Scientist: The target is the chemotaxis response regulator CheY from Tistlia consotensis: MNEVAVVIADDDESQRREIAEFLDRLGVSHAEACDGGEAKKLFTEMQPKIVLLDMNMPKIDGVEAFRWMREQDSRAKIILMSGYMNRVREANESELGAFAVVEKPIPLRTLGQFIKNVLSGRVPA

The starting minibinder is: SSAEKKSLIYMLFFAMERRDRVRRREDIGSEEKRELLREIEENMMILMFMLREVMEEEARERQ

The predicted pose of the binder on its target:
Amino acid sequence: MNEVAVVIADDDESQRREIAEFLDRLGVSHAEACDGGEAKKLFTEMQPKIVLLDMNMPKIDGVEAFRWMREQDSRAKIILMSGYMNRVREANESELGAFAVVEKPIPLRTLGQFIKNVLSGRVPA
Amino acid sequence: SSAEKKSLIYMLFFAMERRDRVRRREDIGSEEKRELLREIEENMMILMFMLREVMEEEARERQ
């Protein structure tokens, strides 16, 4: 079996590790990418339901990776993460597909609970 | 926590802004627009629920 629930695409090793460890504690399967090339490969191979995509990966343009993923025939929910919200607003205004946008730093409890709620597919009362 | 509330409020405002933008788009098909709005509204409902939970948790802690 090659599928995971979440792909984490973030070139910040410390943050990527923190998110991955938190998802482990929640029992959420995941795979990690440190650049956009790995992210595209994992997106194709693992068919994630959620992609956490860092918009500020210096080796690979997060906007380019986002657009590529949106062009695929996938129902993945792409969550954009950024420390530079002006850039995210510009990208998202030209793109109709981001499921959510998160300003870094984000409390891990908030991120994890959001992911769990999205994966459950339920709208709590 | 204050940081949790800030993050959720920001995500909610972003979703609301996106919803308004999609509603005003006239260059996308009606099926595509409907699917986008449903997705955005689902996200907003999740965020509002989470925000309510954080606020209730804080109220209980102050008692």

Colleague: All structures and outcomes here are computed predictions, not assay measurements.

Scientist: Is the L47W variant, changed in the binder's second helix, worse at binding?

Colleague: Yes, it is predicted to be far worse. L47 rests against the target's F114, and with tryptophan no reliable bound arrangement emerges. The double ring is probably too bulky. The starting design remains our baseline, the best so far.

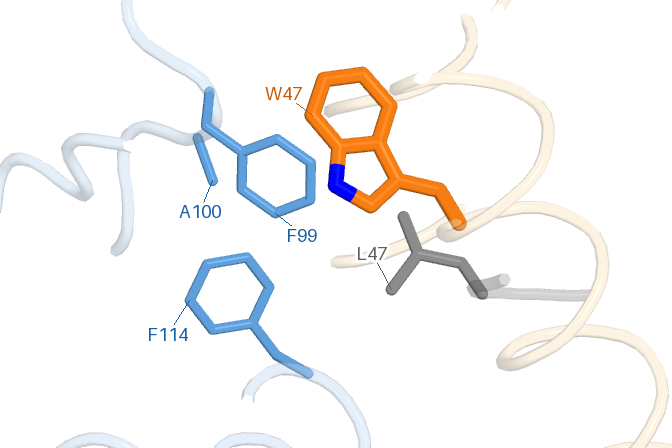
L47W near the target's F99, A100 and F114, with the old side chain gray, the new one orange and target residues blue. These views use one predicted model apiece and draw its polar contacts as dashes; a bond that most other predictions lack is treated as absent in the text.

Scientist: What consequence does E57R, late in the second helix, have for binding?

Colleague: Essentially none is predicted, so the baseline stays. A salt bridge with the target's R109 gives way to two neighboring positive charges, which suggests that this pairing contributes little.

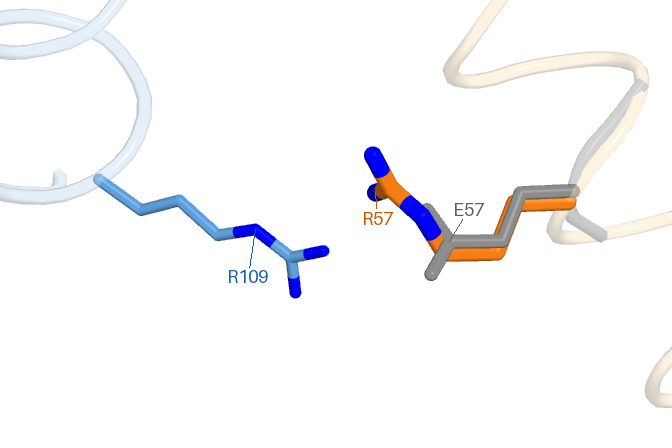
E57R beside the target's R109.

Scientist: Does the A3K variant, changed early in the first helix, lose affinity?

Colleague: No, predicted affinity is preserved. Alanine only grazes the target's P107, and lysine only grazes its P105. With no advantage to the swap, A3 stays.

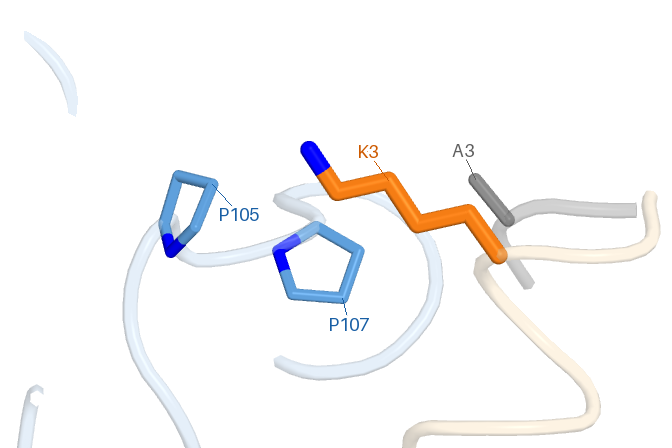
A3K with the target's P105 and P107.

Scientist: With M50K in the second helix, does the binder still hold on as well?

Colleague: No, its modelled hold is far poorer, and the swap is dropped. M50 lies against the target's T110, Q113 and F114, while the lysine variant has no convincing placement. Burying a charge there is probably costly.

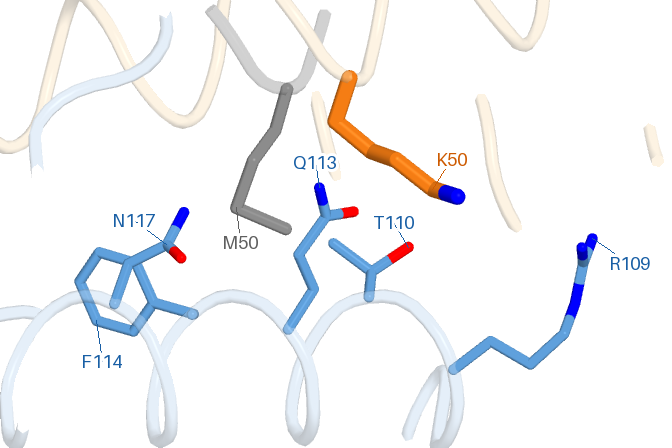
M50K with the target's T110, Q113 and F114.

Scientist: If we swap in S7T on the first helix, does the binder hold on any differently?

Colleague: Yes, it is predicted to hold better, and T7 joins the baseline. Serine skims the target's I106 and P107, whereas threonine settles against P107, plausibly through its extra methyl group. The binder's F14 also gains contact with the target's A100, but that happens in neutral steps too.

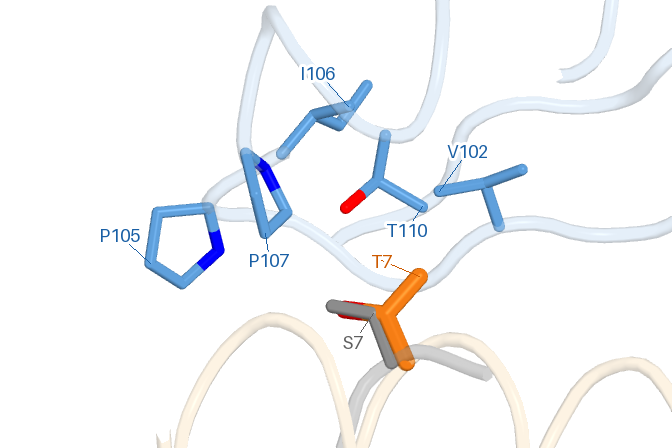
S7T beside the target's I106 and P107.

Scientist: What does S30G, in the second helix, do to the strength of the complex?

Colleague: Nothing notable in the prediction. Neither residue makes lasting contact with the target, and S30 stays.

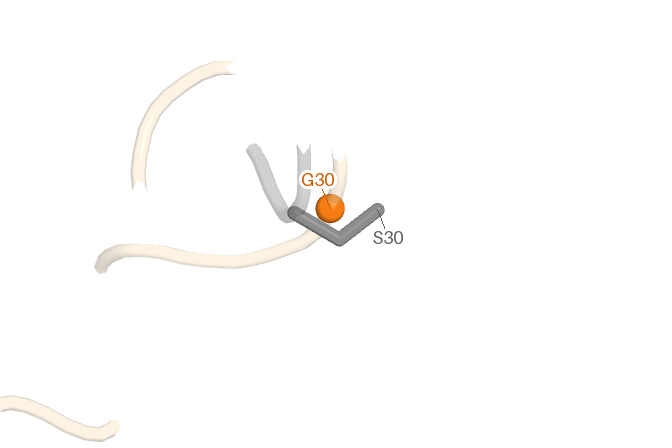
S30G, with no target residue close enough to draw.

Scientist: Back at position 47, is the L47Y variant worse at binding than the baseline?

Colleague: Yes, predicted binding is far worse, so leucine stays. Tyrosine trades the target's F114 for packing and a backbone hydrogen bond at its F99. The binder shifts, forming some new contacts, but its T7 and L8 leave the target's P107 and T110. As with tryptophan, a large ring seems not to fit.

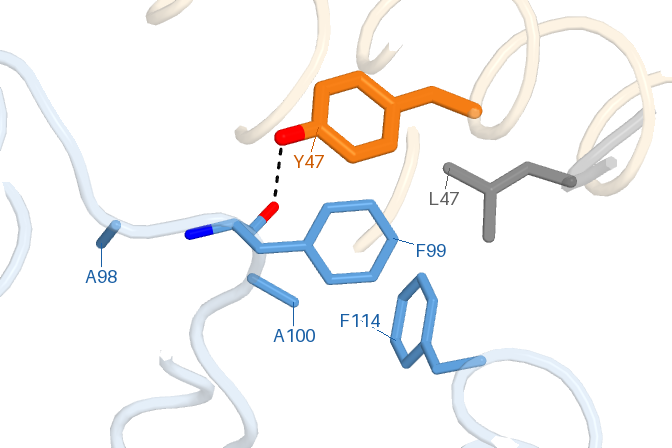
L47Y with the target's F99 and F114.

Scientist: What consequence do F14Y and N43V, one on each helix, have together?

Colleague: Predicted binding becomes stronger, and both enter the baseline. Y14 keeps the ring's contacts with the target's N92, A98, A100 and V101, adding hydrogen bonds to N92 and the A98 backbone. V43 gives up a hydrogen bond to the target's F99 backbone but still meets F99 and F114, whose rings suit a nonpolar neighbor. The binder's R18 also gains a bond to the target's G97 backbone. Either swap, or both, could be responsible.

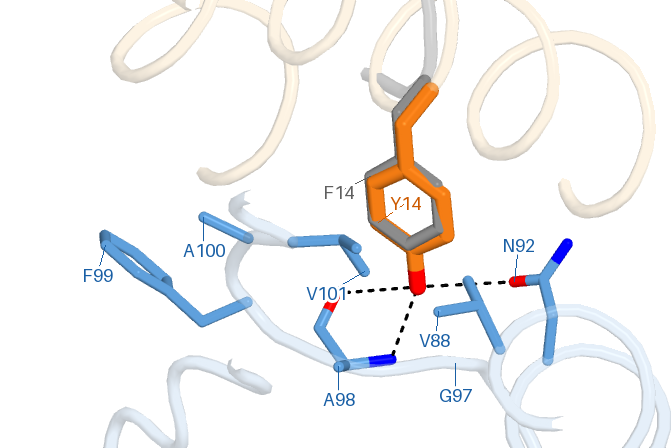
F14Y among the target's N92, A98, A100 and V101.

Scientist: Does the binder lose affinity with E42D and E57Q, both in the second helix?

Colleague: No, computed affinity is preserved, and the baseline stands. E42 brushes the target's G121 and V123, and the shorter aspartate brushes only V123. Q57 loses the salt bridge to the target's R109, which again looks dispensable.

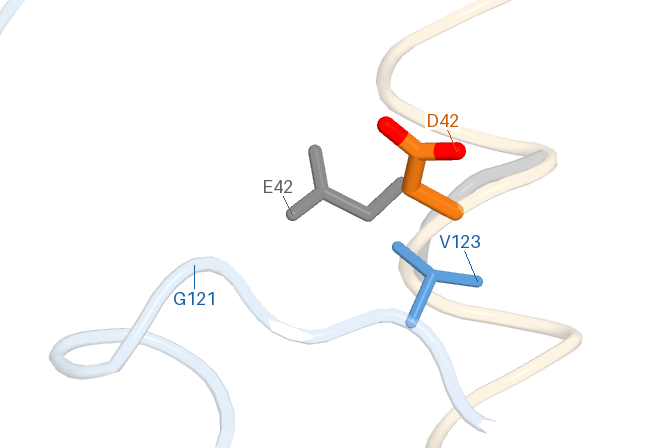
E42D near the target's G121 and V123.

Scientist: With F49A in the second helix, does the binder hold on as well as before?

Colleague: Yes, about as well in the prediction. Even alanine reaches the target's P124, so the ring appears unnecessary for that contact. The swap isn't carried forward.

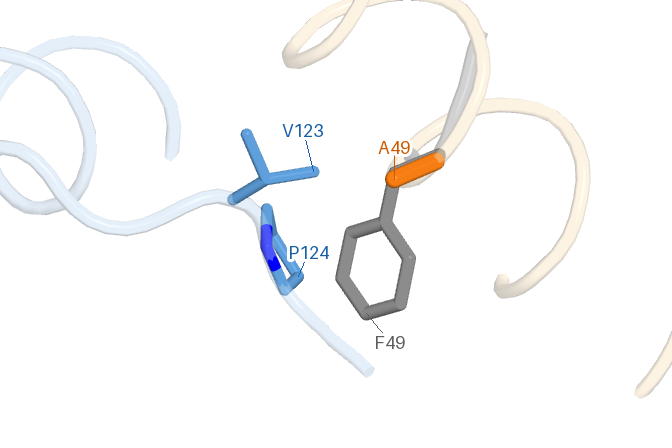
F49A beside the target's V123 and P124.

Scientist: If we swap in R25N, in the loop between the binder's helices, is the hold any different?

Colleague: Not really, the modelled hold is similar, and R25 stays. Arginine leans on the target's L96, which the shorter asparagine hardly reaches, apparently at little cost.

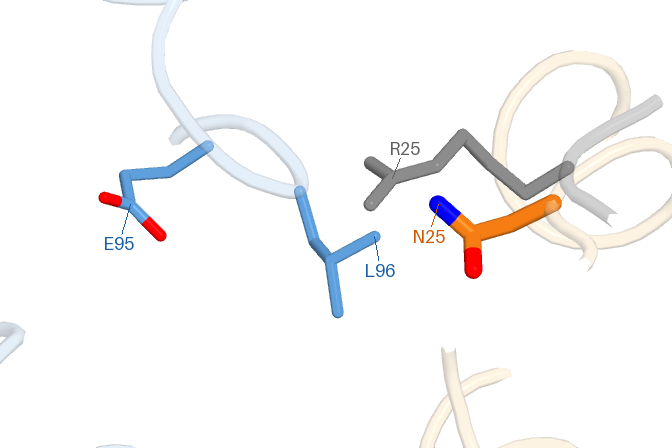
R25N near the target's E95 and L96.

Scientist: What does E32V, early in the second helix, do to the strength of the complex?

Colleague: Nothing notable is predicted, so E32 remains. Glutamate has only a glancing contact with the target's L96, and valine finds no steady partner.

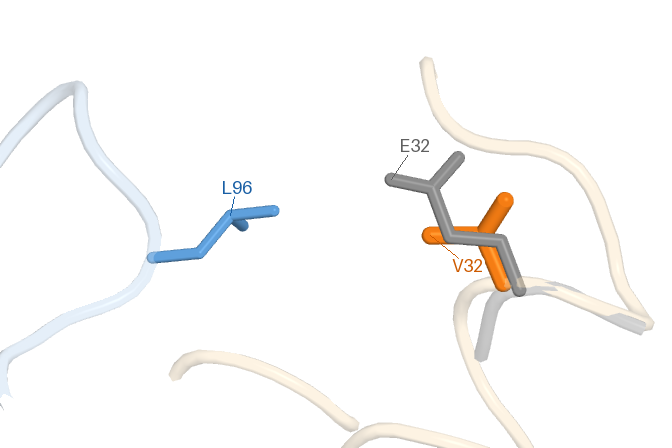
E32V near the target's L96.

Scientist: Is the variant with Y14E in the first helix and R25M in the loop worse at binding?

Colleague: Yes, it is predicted to be worse, and neither swap is kept. E14 retains only the target's V101, losing tyrosine's other packing and its hydrogen bonds. The binder's R18 also trades backbone bonds at the target's L96 and G97 for one at F99. M25 still meets the target's L96, so Y14E is the likelier cause, though this step doesn't isolate it.

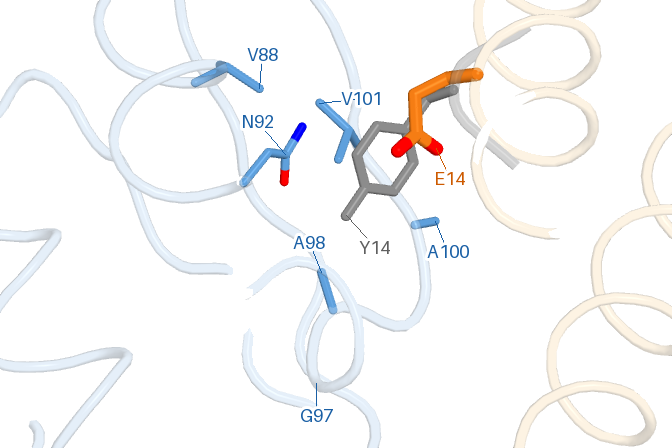
Y14E with the target's N92, A98, A100 and V101.

Scientist: What consequence does E57R have on the present baseline?

Colleague: Predicted binding is again essentially unchanged, and E57 stays. Arginine replaces the salt bridge with a like charge near the target's R109. Surrounding water may soften both attraction and repulsion.

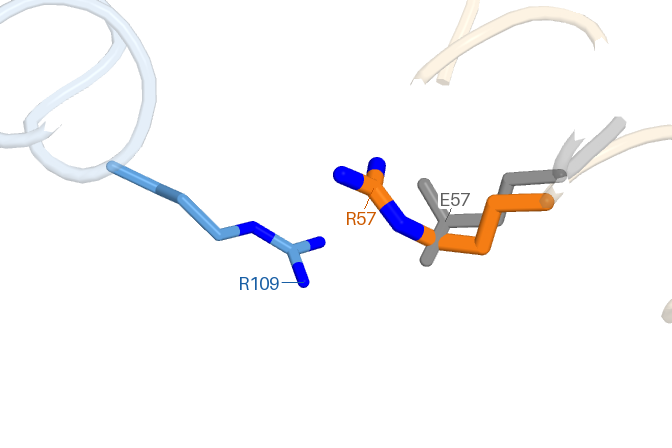
E57R and the target's R109.

Scientist: Does the binder lose affinity with R21K in the first helix and M45K in the second?

Colleague: No, affinity is expected to be preserved, and the baseline is unchanged. K21 loses arginine's backbone hydrogen bond and most of its contact with the target's N92. K45 lies against the target's V123 as methionine does, perhaps using its hydrocarbon stem while the charge stays in water.

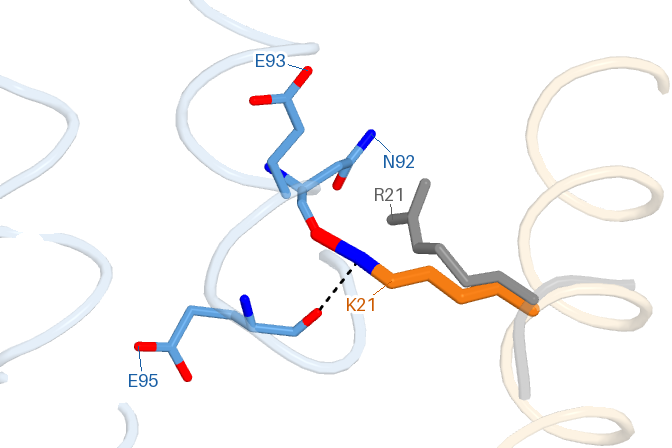
R21K near the target's N92, E93 and E95.

Scientist: With E42F in the second helix, does the binder still hold on as well?

Colleague: Yes, and even better in the prediction, so F42 joins the baseline. Where glutamate skims the target's G121 and V123, phenylalanine nestles against V118, G121, R122 and V123. The binder's F49 gains the target's A125, while its I46 loses the target's V123. The ring probably covers nonpolar surface that neither glutamate nor aspartate can use well.

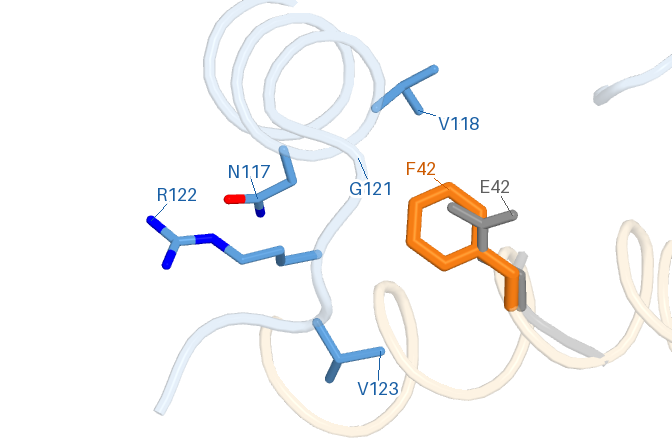
E42F with the target's V118, G121, R122 and V123.

Scientist: If we swap in F49Y, further along that helix, is the hold any different?

Colleague: Not really, the computed hold is much the same, and F49 stays. Tyrosine keeps the target's P124 and loses A125, suggesting that the latter contact matters little.

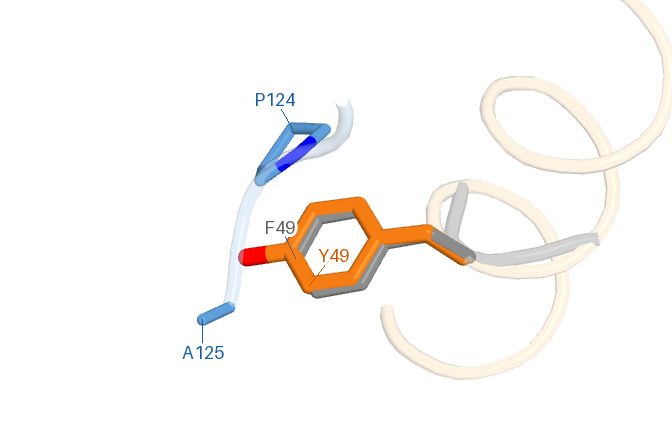
F49Y beside the target's P124 and A125.

Scientist: Which design comes out best overall?

Colleague: The one carrying S7T, F14Y, E42F and N43V. It is predicted to bind far better than the start, with a confidently modelled interface.

Its sequence is: SSAEKKTLIYMLFYAMERRDRVRRREDIGSEEKRELLREIEFVMMILMFMLREVMEEEARERQ

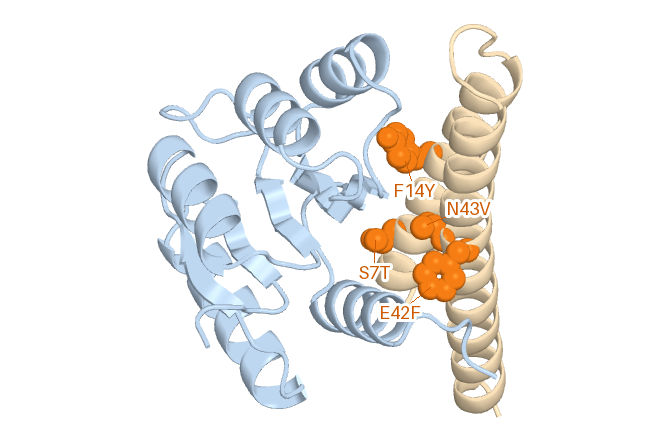
The final complex, with the target pale blue, the binder pale orange and side chains that differ from the start as orange spheres.

Scientist: What does this target want from a binder?

Colleague: The predictions favor a snug nonpolar core around the target's F114, supplied by the binder's M11, V43, I46, L47 and M50. Around it, they favor threonine at binder position 7 against the target's P107, and phenylalanine at 42 against the target's V118 and the following loop. Tyrosine at 14, favored together with valine at 43, offers both packing and hydrogen bonds to the target's N92 and A98, while the binder's R18 bonds to nearby target backbone.

Binder positions 3, 21, 25, 30, 32, 45, 49 and 57 appear more forgiving. The predictions argue against large rings at 47, a positive charge at 50 and, less certainly, replacing the ring at 14 with an acidic side chain.